The starting design is a nanobody that sits against Gar1, a protein of the tRNA/rRNA pseudouridine synthase complex from Haloquadratum. Every structure and binding effect described here is a computational prediction, not a measurement.

Target sequence: MQRLGIVTQHVQHLLIARCDSNMKSPPSIGAHAIDESLSTVGRVVDVFGPTSQPYIAITPVETCSPAAILGEKIYAK

Starting nanobody: EVQLVESGGGLVQPGGSLRLSCAASGFGDRDVVYGWFRQAPGQEREFVALIEGNSGSTDYSDSAKGRFTISRDNAKNTVYLQMNSLKPEDTGVYFCAALVLTLSAPSESDEKYWGQGTQVTVSS

Co-folded model of the target and the binder:
């Protein structure tokens, strides 16, 4: 289970997280995205941007409130 | 059936230590993330630490870093929280939680389970 970073945007039904600068490897496509409450947020669908600090796109589950997850820490599993 | 049972809480003086245990039964070989949370009176439940059952990967809240250590004994299916340098603000009910990753496809919900909690009181 890998700490990604903070959810910074909700764009076109996707959550965007900016990864921490010391990330050792990107998450796998299809990984579970999980918040600090141990709740499923959604699944990783894309990894993009600079290799040193990538962005992660997450498709949220239907029960996820996008407004409530902005600014929250996110993990990939 | 799935059960999470916490133990090891008690009364301790500031600067003291406690080790909490969470006996986790009924999960089998499922992919599980375990966590410790705490709730002080009149406050919302807050994150303390997590551990991934398969990899042993951990993370901590800012208030727990450097003082608390989460660990798991795979043979006993028990998750521990070693709490050192305890402060009065650590007082609360500590809950074990488990997130079971039961889904193989995107967009499905996972299952979350809670223990009943164990009281930790840090007071002179």
């Amino acid at each position: 289970m890998q700490r990604l970073g903070i959810v910074t945007q909700h764009v076109q039904h996707l959550l965007i997280a900016r990864c921490d600068s010391n990330m050792k490897s990107p998450p796998s496509i299809g990984a579970h995205a999980i918040d600090e409450s141990l709740s499923t947020v959604g699944r990783v669908v894309d990894v993009f941007g600079p290799t040193s600090q990538p962005y992660i796109a997450i498709t949220p589950v239907e029960t996820c409130s996008p407004a409530a997850i902005l600014g929250e820490k996110i993990y990939a599993k | 059936e799935v059960q999470l049972v916490e133990s090891g809480g008690g009364l301790v003086q500031p600067g003291g230590s406690l080790r909490l245990s969470c006996a986790a039964s009924g999960f089998g070989d499922r992919d599980v993330v375990y966590g410790w949370f705490r709730q002080a009176p009149g406050q919302e439940r807050e994150f303390v630490a997590l551990i991934e059952g398969n990899s042993g990967s951990t993370d901590y809240s800012d208030s727990a870093k450097g003082r608390f250590t989460i660990s798991r004994d795979n043979a006993k299916n028990t998750v521990y929280l070693q709490m050192n340098s305890l402060k009065p603000e650590d007082t609360g009910v500590y809950f074990c939680a488990a997130l079971v990753l039961t889904l193989s496809a995107p967009s499905e919900s996972d299952e979350k389970y809670w223990g009943q909690g164990t009281q930790v009181t840090v007071s002179s």

Residues are numbered sequentially along each chain, without an antibody scheme. The nanobody's CDR1 and CDR2 loops meet the target around Met1, Tyr75 and Lys77, while CDR3 reaches target His32, Ile34, Thr40 and Arg43. Framework residues Phe37 and Phe47 rest on target Glu36, and several binder side chains gather around target Leu38. Each variant is compared with the baseline, the best design up to that point.

## Position 97

What follows from changing the binder's alanine 97 to tyrosine? The substitution is predicted to be harmful. Ala97, in CDR3, only grazes target Leu38. The ring may be too bulky here, but the variant has no reliable pose to confirm this.

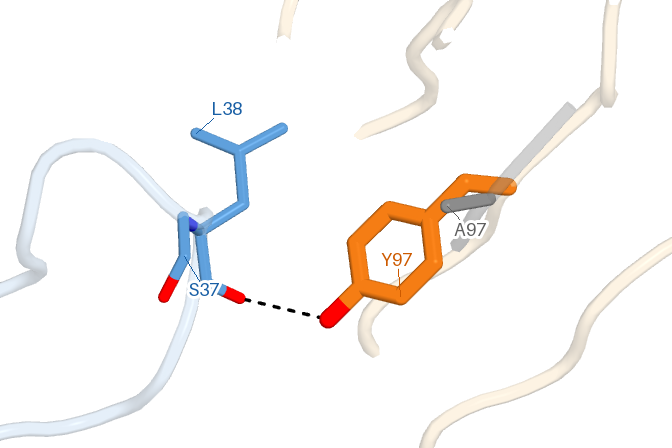
Alanine 97 (gray) to tyrosine (orange), with target Ser37 and Leu38 in blue. Dashes in these pictures mark polar contacts in a single prediction; the discussion ignores those that don't recur across predictions.

## Position 34

How does tyrosine 34 to leucine fare in CDR1? It is predicted to be harmless. Either side chain merely brushes target Leu38, so the ring seems to contribute little to the interface.

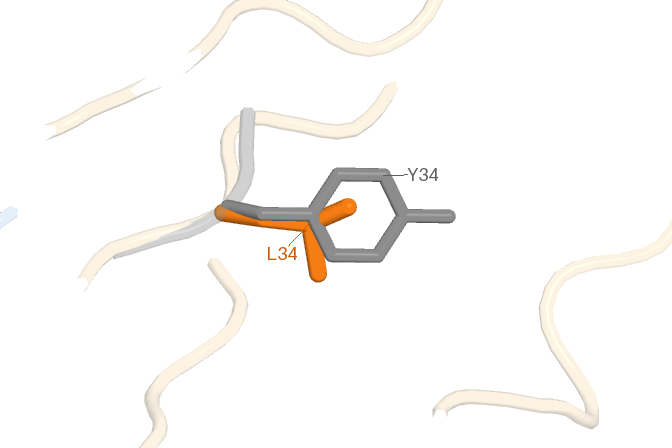
Tyrosine 34 to leucine, with no target residue near enough to draw.

## Position 31

What is the effect of aspartate 31 to isoleucine? The predicted effect is strongly negative. Asp31 of CDR1 forms a salt bridge with target Lys77, which a nonpolar side chain cannot do. Isoleucine may suit this charged spot poorly, though the variant cannot be placed with confidence.

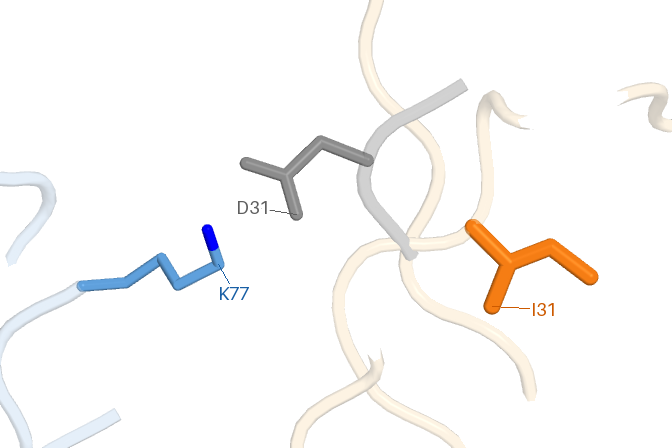
Aspartate 31 to isoleucine beside target Lys77, with the variant laid onto the earlier pose.

## Position 104

Does serine 104 to threonine matter in CDR3? It is computed to be neutral. Slight contact with target Arg43 becomes a backbone hydrogen bond, and binder Leu50 gains packing against target Leu38. Binder Leu103 loses its backbone bond to the same arginine, perhaps offsetting the gains.

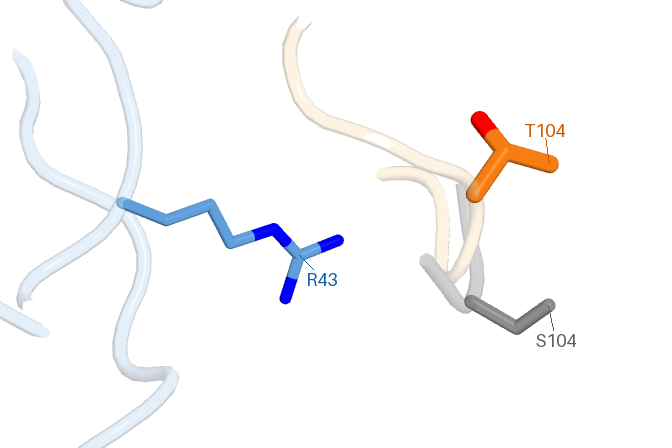
Serine 104 to threonine beside target Arg43, with the old binder laid onto the new pose.

## Position 109

What about serine 109 to glutamine? The score is about level. This CDR3 residue goes from skimming target Thr63 to having no lasting contact, and binder Leu103 loses its backbone bond to target Arg43 at no evident cost.

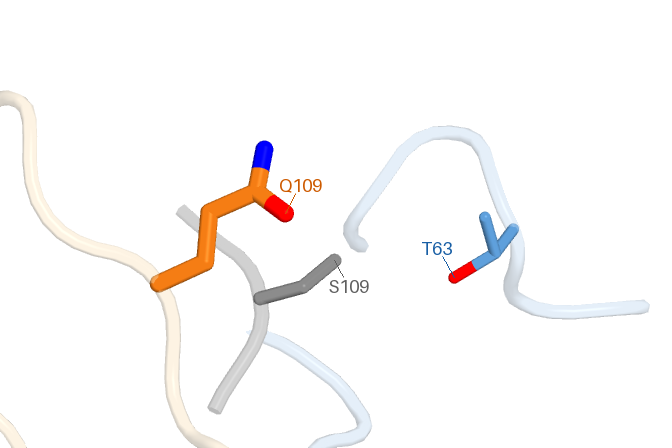
Serine 109 to glutamine, with target Thr63.

## Position 105

How does alanine 105 to tyrosine compare? The predicted effect is negligible. This CDR3 position trades a backbone hydrogen bond to target Arg43 for packing against it, while binder Pro106 loses its own packing there. One contact seems to stand in for the others.

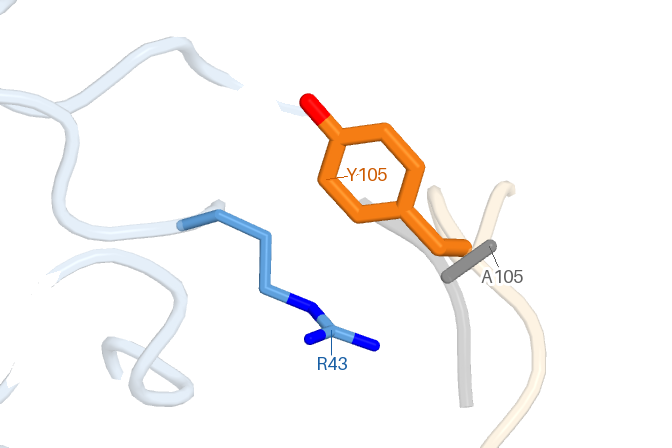
Alanine 105 to tyrosine, with target Arg43.

## Tyrosine at 107

What does serine 107 to tyrosine do in CDR3? It is expected neither to help nor to hurt. Serine lightly touches target Val61, and the ring finds no steady partner. A backbone bond to target Arg43 passes from binder Leu103 to Thr102, and binder Pro106 stops packing against that arginine.

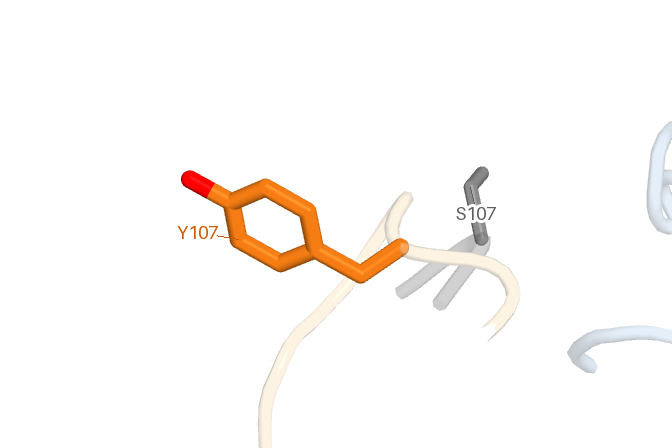
Serine 107 to tyrosine, with the old binder laid onto the new pose and no target residue close enough to draw.

## Glutamine at 107

And serine 107 to glutamine? This is also computed to be neutral. Gln107 lies against target Glu62, and their backbones share a hydrogen bond. Binder Leu50 reaches target Leu38, and binder Thr102 again replaces Leu103 in bonding to target Arg43. Added contacts alone do not ensure a better prediction.

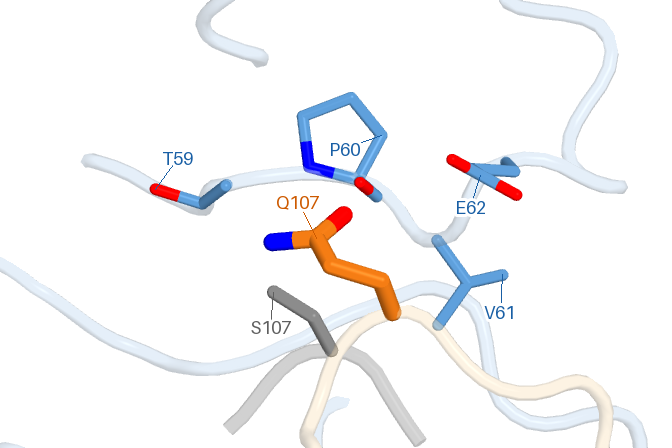
Serine 107 to glutamine, with target Thr59, Pro60, Val61 and Glu62.

## Position 52

What comes of changing glutamate 52 to aspartate in CDR2? The variant is far superior by the score and becomes the baseline. Both acids hydrogen-bond to the backbone of target Met1, form a salt bridge with target Lys77, and pack against both residues.

The differences lie nearby: binder Asn54 gains a hydrogen bond to that lysine, binder Asp31 loses its salt bridge to it, and binder Leu50 packs against target Leu38. Aspartate is one methylene shorter, so it may keep the same partners while letting the loop settle more snugly.

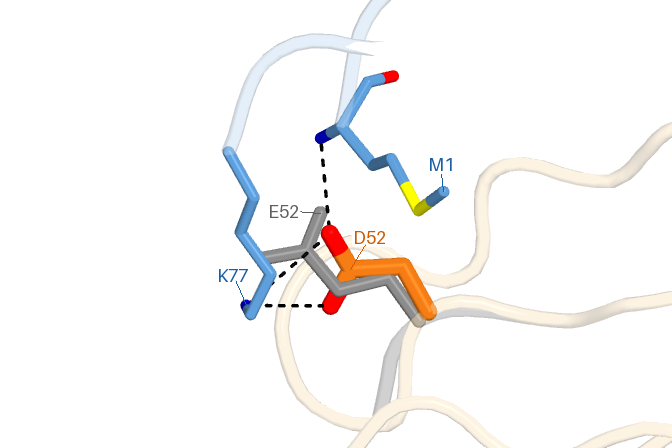
Glutamate 52 to aspartate, with target Met1 and Lys77.

## Glutamine at 102

With Asp52 in place, how does threonine 102 to glutamine fare? It is predicted to be harmless. Either CDR3 residue bonds to target His32 and Arg43 through its backbone, which may explain the tolerance. Binder Ala105 and Ser107 gain bonds to that arginine, and binder Glu108 meets target Val61, without evident benefit.

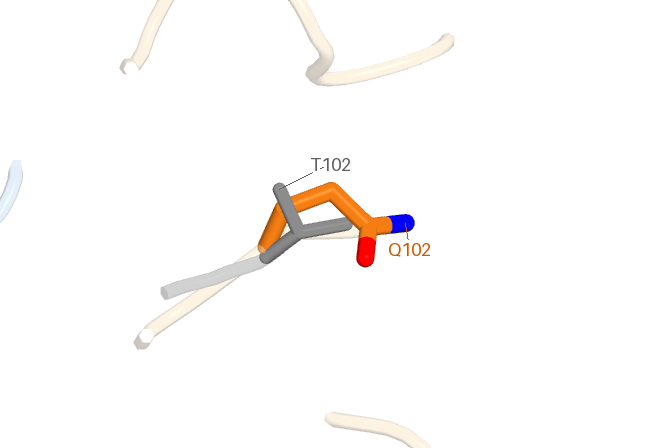
Threonine 102 to glutamine, with no target residue within drawing range.

## Proline at 107

What happens on changing serine 107 to proline? The substitution is predicted to be helpful and joins Asp52 in the baseline. Ser107 has no stable target contact at this stage, whereas proline nestles against target His32, Gly42, Arg43 and Val61.

Binder Leu103 gains packing on target His32, and the binder's Ala105 backbone bonds to target His32 and Arg43. Hydrogen bonds from binder Ser57 to target Met1 and binder Thr102 to target His32 disappear. Proline's compact ring restricts the backbone and may hold CDR3 in a fit that tyrosine and glutamine, tried on the earlier baseline, do not reach.

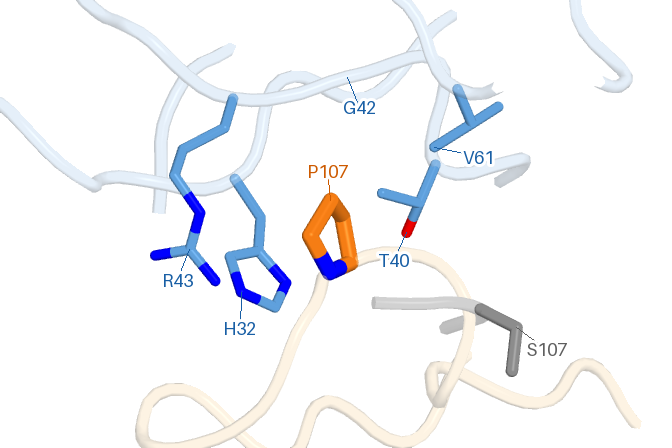
Serine 107 to proline among target His32, Thr40, Gly42, Arg43 and Val61, with the old binder laid onto the new pose.

## Position 110

Does aspartate 110 to threonine make a difference? It is expected to hurt badly. Asp110 of CDR3 hydrogen-bonds to target His32 and Thr40 and packs against the latter; threonine keeps only the Thr40 bond. Binder Leu103, Ala105 and Pro107 all lose contacts with target His32, although the proline gains one with target Thr40. The carboxylate probably anchors the loop to the histidine.

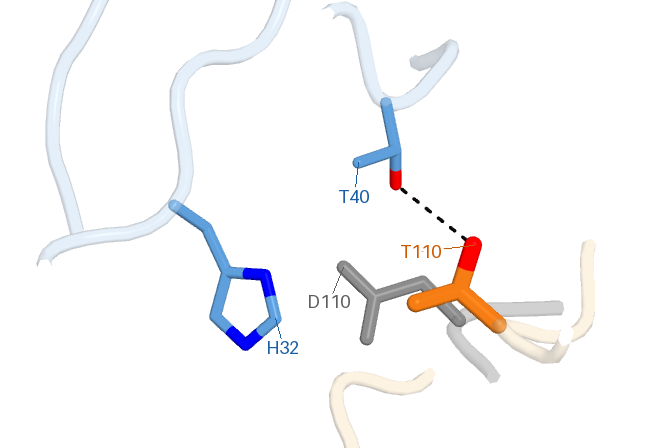
Aspartate 110 to threonine, with target His32 and Thr40.

## Aspartate at 102

How does threonine 102 to aspartate turn out? The score hardly moves. Both residues only graze target His32, so the added charge apparently finds no strong partner. Binder Ser57 regains its hydrogen bond to the backbone of target Met1.

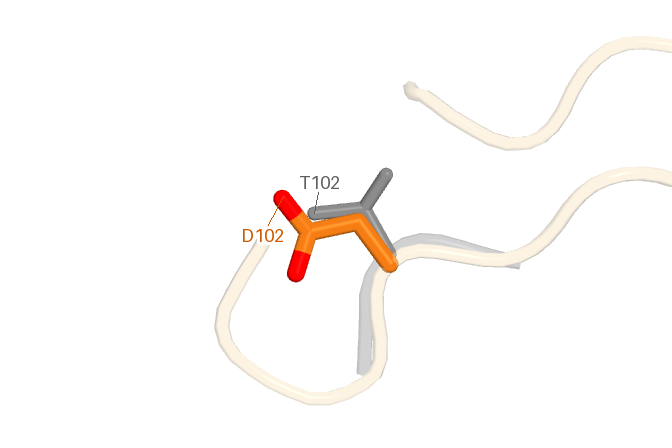
Threonine 102 to aspartate, with no target residue near enough to show.

## Position 103

What does leucine 103 to phenylalanine bring to CDR3? The predicted effect is neutral. Both side chains lie against target His32 and Lys77, suggesting room for either hydrophobic shape, although binder Ala105 loses its backbone bond to that histidine.

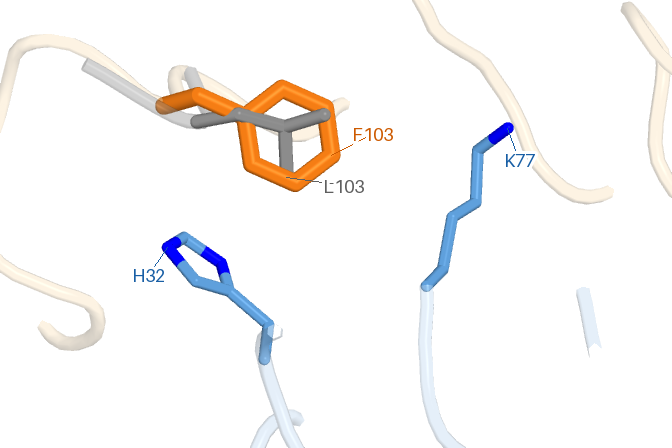
Leucine 103 to phenylalanine, with target His32 and Lys77.

## Glutamate at 31

Where does aspartate 31 to glutamate rank? It scores about the same as the baseline. Asp31 now only packs against target Lys77; glutamate adds a salt bridge, and binder Ser57 bonds to target Met1. Since the bridge brings no clear gain, isoleucine's earlier penalty may reflect its nonpolar, branched shape more than a missing charge pair.

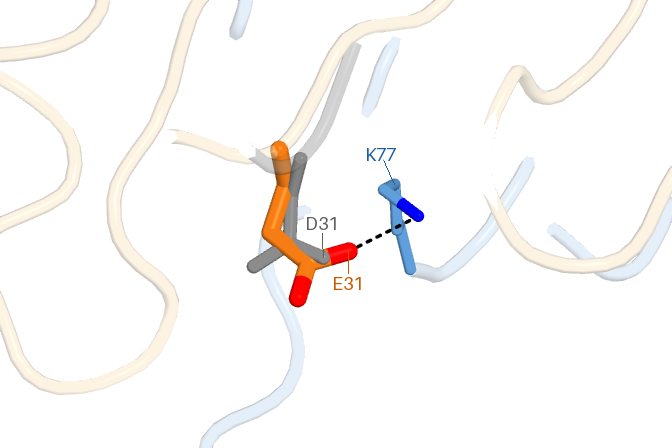
Aspartate 31 to glutamate, with target Lys77.

## Position 99

What results from leucine 99 to arginine? It is computed to be highly unfavorable. Leu99 of CDR3 rests on hydrophobic target Ile34 and Leu38. Arginine leaves Ile34, instead packing against and hydrogen-bonding with target Leu38 and Thr40.

Binder Pro107 gains a backbone bond to target Thr40, but binder Asp110 loses its bond there. Binder Val33 also parts from target Leu38, and binder Asn54 from target Lys77. A long, charged side chain on this nonpolar patch likely costs more than its hydrogen bonds repay.

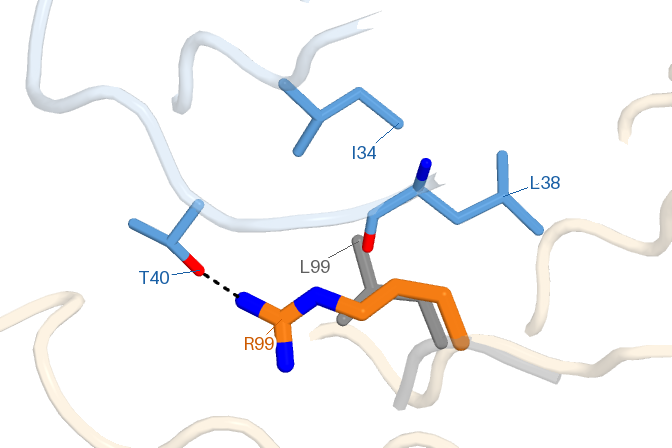
Leucine 99 to arginine, with target Ile34, Leu38 and Thr40.

## Position 50

How does CDR2 respond to leucine 50 to phenylalanine? The substitution is predicted to be harmless. The ring keeps leucine's packing on target Met1, Leu38 and Tyr75, which may be what counts. Binder Asp59 loses salt bridges to target Arg3 and Lys73, while binder Ser57 bonds to target Met1.

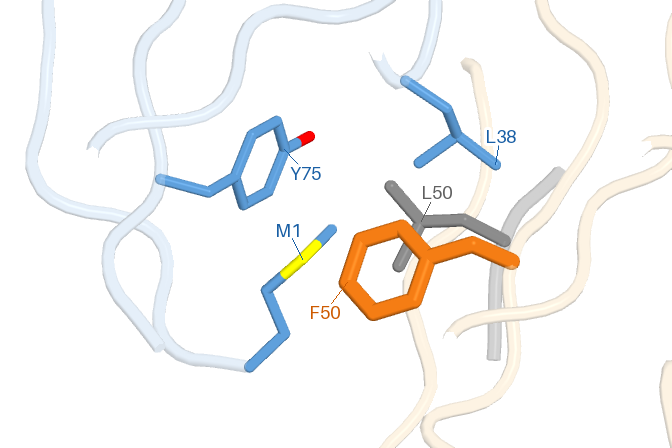
Leucine 50 to phenylalanine, with target Met1, Leu38 and Tyr75.

## Leucine at 102

What is the outcome of threonine 102 to leucine? Essentially no change is predicted. Leucine, like threonine, just brushes target His32, and binder Ser57 again bonds to target Met1. Side-chain chemistry seems to matter little here.

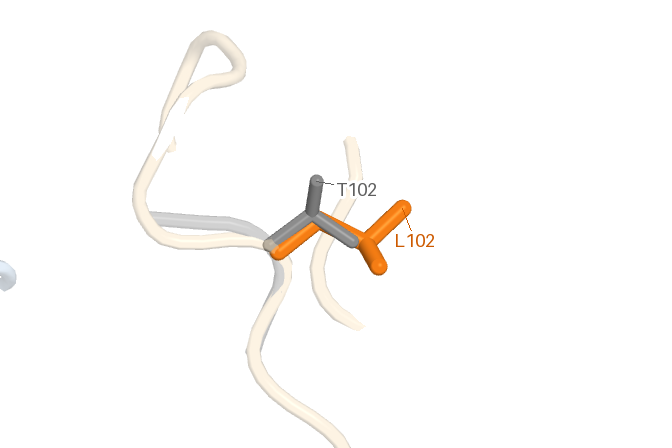
Threonine 102 to leucine, with no target residue close enough to appear.

## The resulting design

The best design carries glutamate 52 to aspartate and serine 107 to proline. It is far superior to the start by the score, and its interface is predicted with confidence.

Final nanobody: EVQLVESGGGLVQPGGSLRLSCAASGFGDRDVVYGWFRQAPGQEREFVALIDGNSGSTDYSDSAKGRFTISRDNAKNTVYLQMNSLKPEDTGVYFCAALVLTLSAPPESDEKYWGQGTQVTVSS

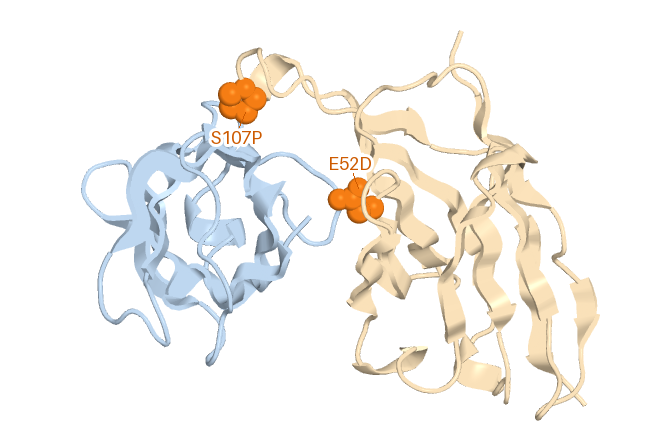
The whole complex, with the target pale blue, the binder pale orange, and the substituted Asp52 and Pro107 as orange spheres.

The predictions favor a binder with a hydrophobic center and well-placed acids around it. Binder Leu99 covers target Ile34 and Leu38, while position 50 accepts leucine or phenylalanine. Binder Val33, Phe37 and Leu101 add packing but are untested. Beside target Met1 and Lys77, position 52 does better with the shorter acid, and position 31 takes either acid. Around target His32, the preferred CDR3 has aspartate at 110, proline at 107, and leucine or phenylalanine at 103.

The substitutions to avoid, by these predictions, are arginine at 99, tyrosine at 97, isoleucine at 31 and threonine at 110. Binder positions 34, 102, 104, 105 and 109 tolerate the replacements tried but gain nothing clear from them.